Q: What surface does the binder cover on this target, an Hpt domain-containing protein from Bacillota?

Target sequence: MDKMVLVDAGIDYDGGLKRCLNDTSLYERVLCKFPGDKSYSKIVEALESADAKAAFEAAHTLKGVSANLGLTDLYDSVFPLVEELRNASDTGGAAPLMPSVTSNYERVIKALEAAQ

Starting minibinder sequence: QMSPERLRARERVLQFLAAQIRVARSLGVEVDAERLRRRAERIVRESSESELEELWTESDLARVQSSFD

A: It covers a mostly helical face. One part runs from the target's K18 and R19 through a loop bearing L21 to L26, V30 and K33; another runs from H60 to L69. Every structure and binding effect here is a computed estimate, plausible but never measured.

Q: In the binder's fourth helix, the backbone of S66 hydrogen-bonds to the target's K63. What does S66A do?

A: Affinity is expected to stay about the same, so the starting design remains the incumbent, the best so far. A66 only grazes the target's H60 and K63, while the binder's S67 now rests against K63. The serine hydroxyl seems dispensable.

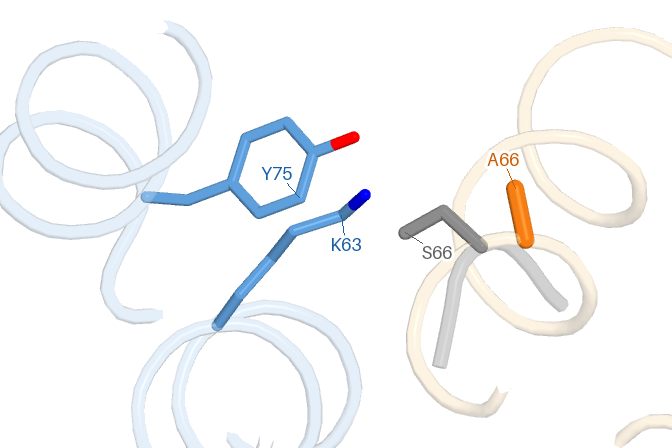
S66A near the target's K63 and Y75, with the old side chain gray, the new one orange and target residues blue. Only one of the repeated predictions is pictured each time, with dashes for its possible hydrogen bonds; a bond that most other predictions lack is treated as absent in the text.

Q: The binder's loop residue V29 lies against the target's R29, V30 and K33. What about V29A?

A: No real change in affinity is predicted, and the incumbent stays. Of those partners, alanine keeps only K33. New contacts from the binder's A24 to V30 and L27 to L69 may offset this and losses elsewhere.

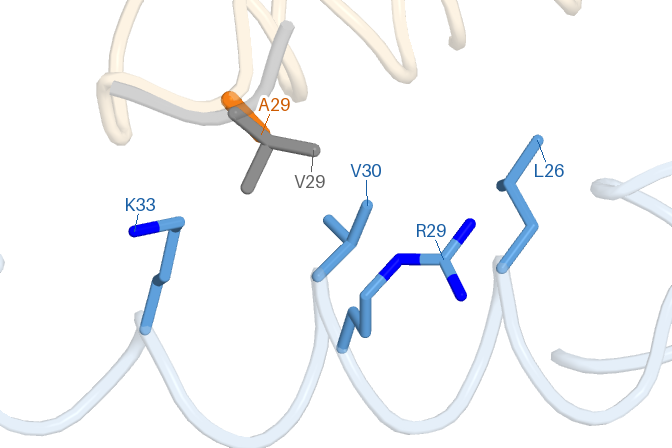
V29A with the target's L26, R29, V30 and K33.

Q: T57, in a later binder loop, has no steady target contact. How does T57P fare?

A: This mutant is predicted to bind more tightly and becomes the incumbent. Proline hardly touches the target's K18, but the backbone of the binder's L55 now hydrogen-bonds to that lysine, and the binder's Q20 meets C20. Proline restricts the backbone, so it may hold the loop in a useful shape.

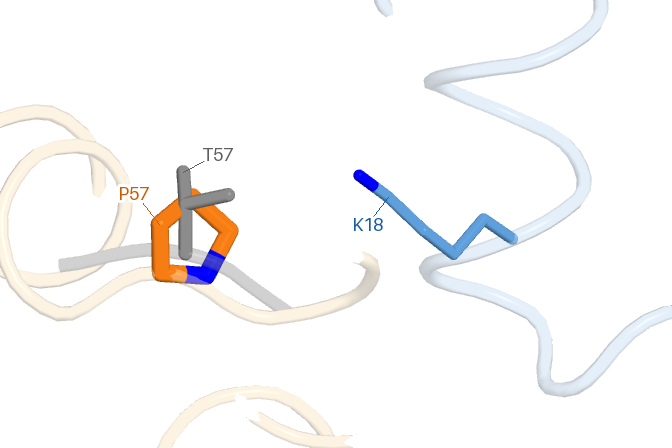
T57P beside the target's K18.

Q: The binder's V29 now contacts the target's V30 and K33. What happens with V29W?

A: The swap is expected to reduce affinity sharply and is dropped. The complex has no reliable modelled arrangement, so the new contacts are unknown. Since alanine is tolerated, tryptophan may simply be too large.

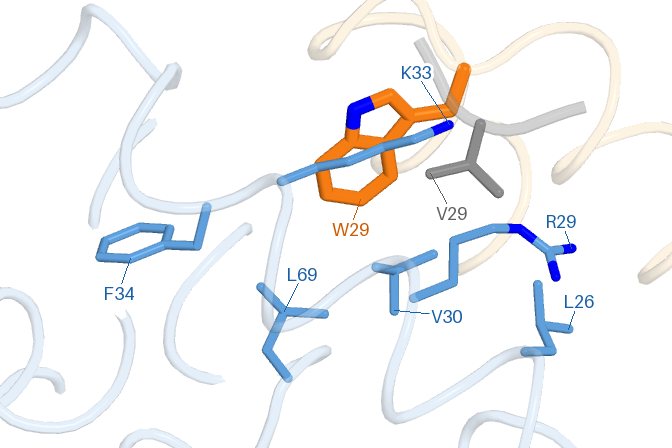
V29W with the target's L26, R29, V30, K33, F34 and L69.

Q: In the binder's second helix, L36 sits against the target's L21 and L26. What does L36I do?

A: Much weaker binding is predicted, so leucine stays. Isoleucine only brushes those two target residues. It is as large and hydrophobic as leucine but branches nearer the backbone, which probably spoils its reach.

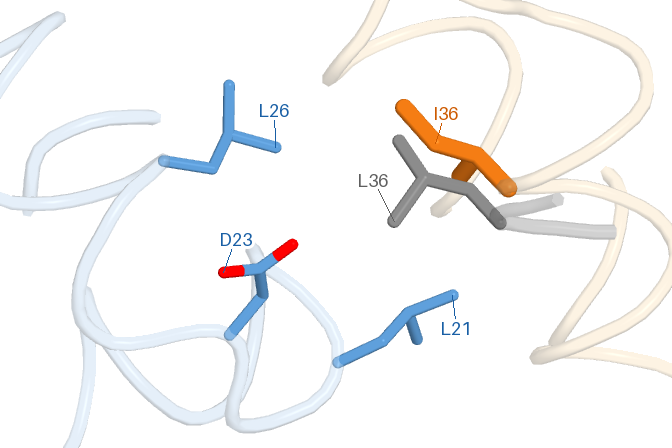
L36I with the target's L21, D23 and L26.

Q: On the same helix, A40 touches the target's L21. And A40T?

A: The mutant is predicted to bind more weakly and is set aside. Threonine scarcely meets L21, and the binder's L17 loses its contact there too. A branched, polar side chain may disturb the close fit around the target's leucine.

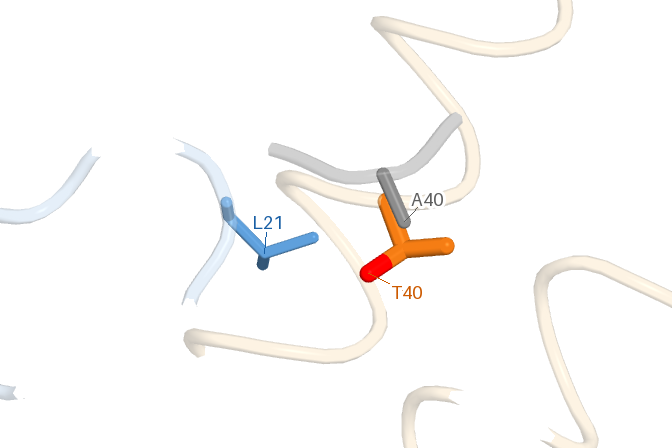
A40T beside the target's L21.

Q: Back at the binder's L36, against the target's L21 and L26, what about L36F?

A: It is expected to reduce affinity, leaving the incumbent in place. The ring touches both leucines and the target's C20, but the binder loses L17's contact with L21 and R35's salt bridge to D23. Together with isoleucine, this suggests the site needs leucine's shape as well as its hydrophobicity.

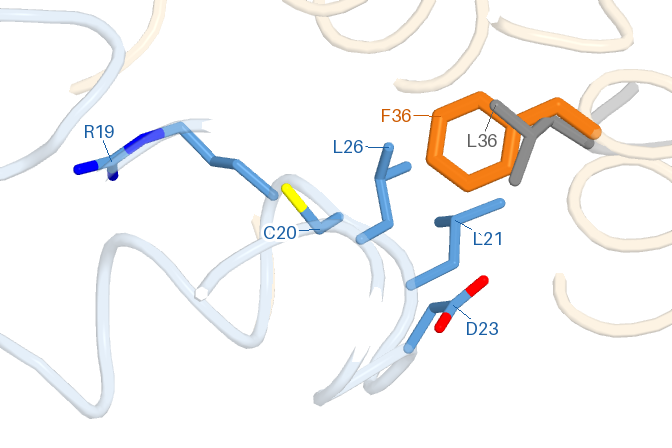
L36F with the target's R19, C20, L21, D23 and L26.

Q: L17, in the binder's first helix, also leans on the target's L21. What follows from L17A?

A: Tighter binding is predicted, making this the incumbent. Alanine has little contact with L21, and some contacts elsewhere go, including the binder's V23 with V65. However, the binder's Q20 gains a hydrogen bond to the target's N68, E30's backbone bonds to R29, and V31 meets L26. Removing bulk may let the binder settle differently.

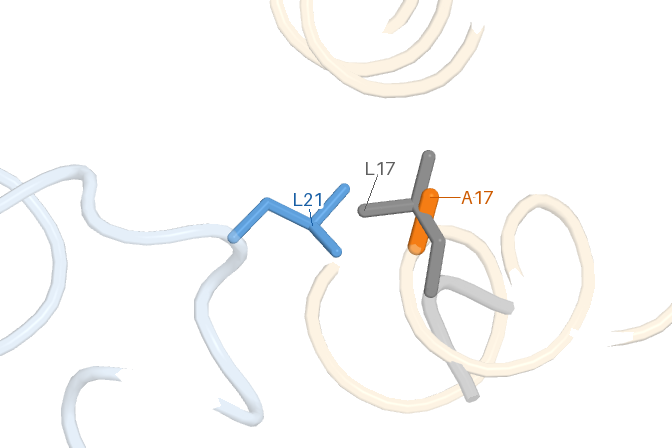
L17A beside the target's L21.

Q: In the third binder helix, L55 lies against the target's K18 and hydrogen-bonds to it through the backbone. What about L55E?

A: Predicted affinity is essentially unchanged, so the swap is not kept. Glutamate still lies against K18 and forms a salt bridge, but the backbone bond goes. The two may roughly cancel.

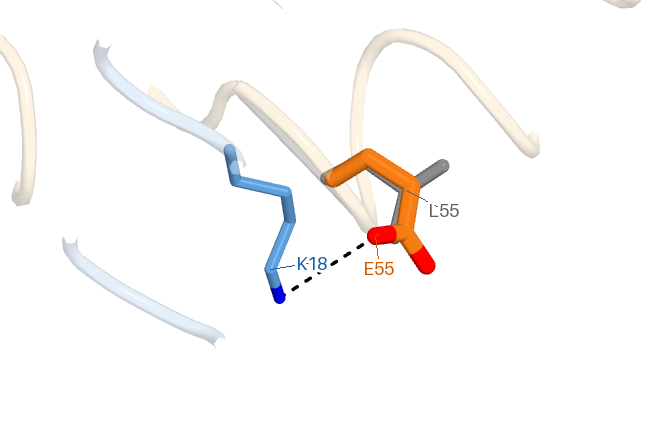
L55E beside the target's K18.

Q: A24, in the binder's first helix, just brushes the target's L26 and V30. What does A24G do?

A: The mutant is predicted to bind about as well, and the incumbent stands. Glycine retains only a faint touch on V30, so the methyl group apparently adds little.

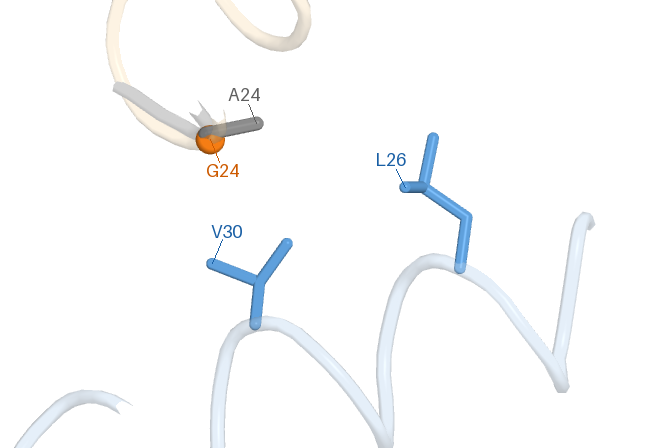
A24G with the target's L26 and V30.

Q: And A24I, replacing that same lightly touching alanine?

A: This swap is expected to reduce affinity and is discarded. Isoleucine makes firmer contact with the target's L26 and V30, but the hydrogen bonds from the binder's Q20 to N68 and E30 to R29 disappear. With glycine tolerated, the likely problem is bulk shifting the binder.

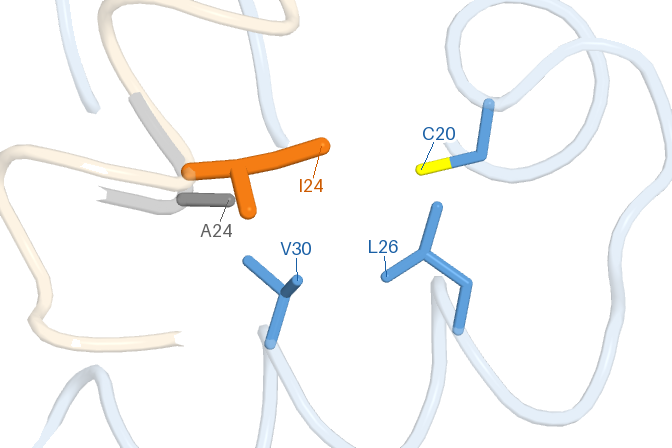
A24I with the target's C20, L26 and V30.

Q: Near the binder's end, F68 grazes the target's H60 and N68. How does F68N fare?

A: Affinity is expected to hold steady, and phenylalanine stays. Asparagine only skims H60, while the binder's R39 regains a hydrogen bond to the target's L21 backbone. The ring seems to contribute little.

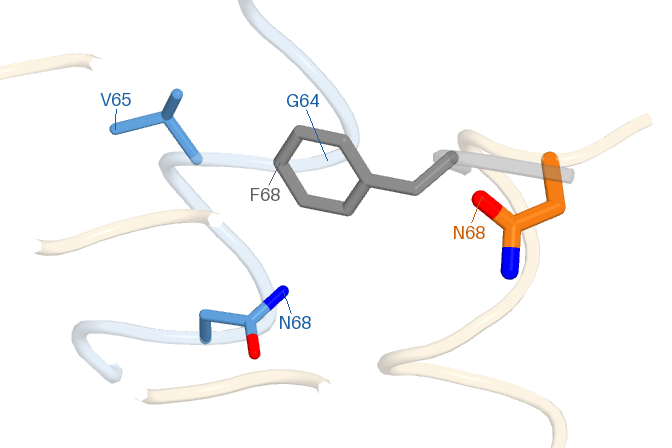
F68N with the target's G64, V65 and N68.

Q: The binder's L27, in the first helix, contacts the target's F34 and D37. What about L27A?

A: The mutant is predicted to bind more weakly, so it is not carried forward. Alanine meets the target's K33 instead, and hydrogen bonds from the binder's Q20 to the N68 backbone and S67 to H60 vanish. Leucine's reach toward F34 probably helps anchor the helix.

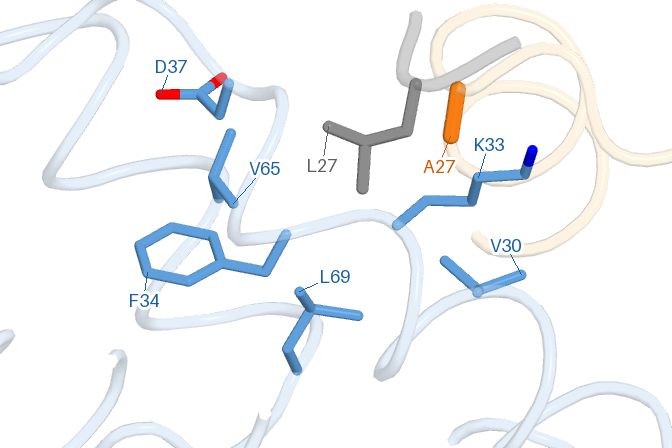
L27A with the target's V30, K33, F34, D37, V65 and L69.

Q: On that helix, A19 hardly touches the target's N68. What does A19L do?

A: It is expected to enhance affinity and becomes the incumbent. Leucine rests against N68, and the binder's L27 reaches the target's L69. The added nonpolar contact apparently outweighs losses that include the same two hydrogen bonds as with L27A.

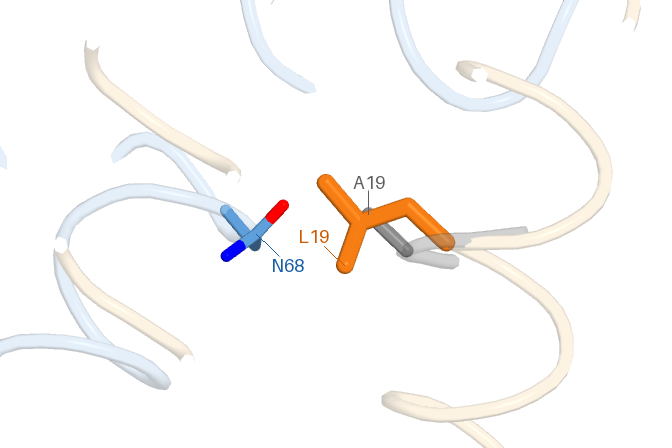
A19L beside the target's N68.

Q: The binder's F68 now sits against the target's G64. And F68Y?

A: No appreciable shift in affinity is predicted, and the incumbent stays. Tyrosine keeps the G64 contact, and its hydroxyl finds no evident partner. Like asparagine earlier, it suggests a permissive position.

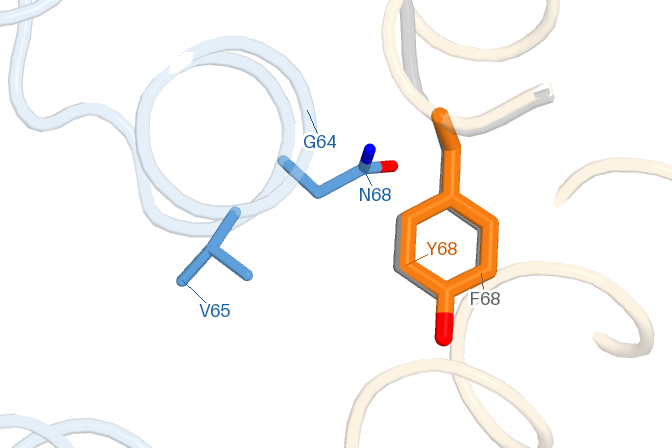
F68Y with the target's G64, V65 and N68.

Q: F16, in the binder's first helix, lies against the target's R19. What happens with F16L?

A: The mutant is predicted to bind far more weakly and is rejected. Leucine still touches R19, but the binder's L19 loses its contact with the target's N68, Q20 its hydrogen bond there, and L27 its contact with L69. An aromatic ring can stack against arginine, which may position the whole helix.

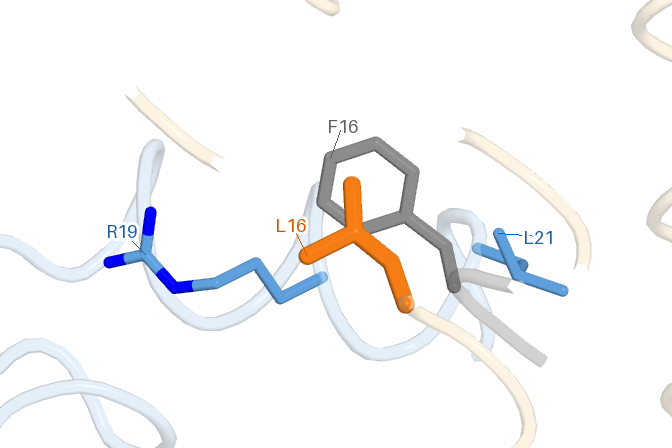
F16L with the target's R19 and L21.

Q: Which design is best overall?

A: The one carrying T57P, L17A and A19L. It is predicted to bind much more tightly than the start, with a confidently modelled interface.

Final sequence: QMSPERLRARERVLQFAALQIRVARSLGVEVDAERLRRRAERIVRESSESELEELWPESDLARVQSSFD

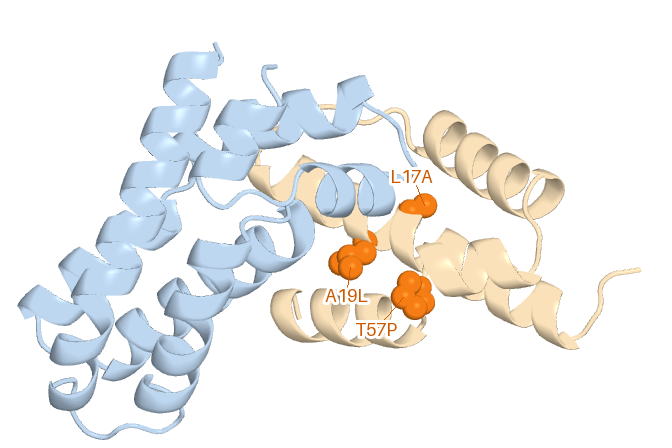
The final complex, with the target pale blue, the binder pale orange and side chains that differ from the start as orange spheres.

Q: What does this target want from a binder?

A: The predictions favor an aromatic F16 against the target's R19, and leucines at binder position 36 against L21 and L26, at 27 near D37 and L69, and at 19 against N68. The binder's Q20 also hydrogen-bonds to N68, though no swap tests it. They favor proline at 57 and small side chains at 17, 24 and 40, while 55, 66 and 68 tolerate the swaps tried. They argue against tryptophan at 29, isoleucine at 24, threonine at 40, trimming 16 or 27, and reshaping the leucine at 36.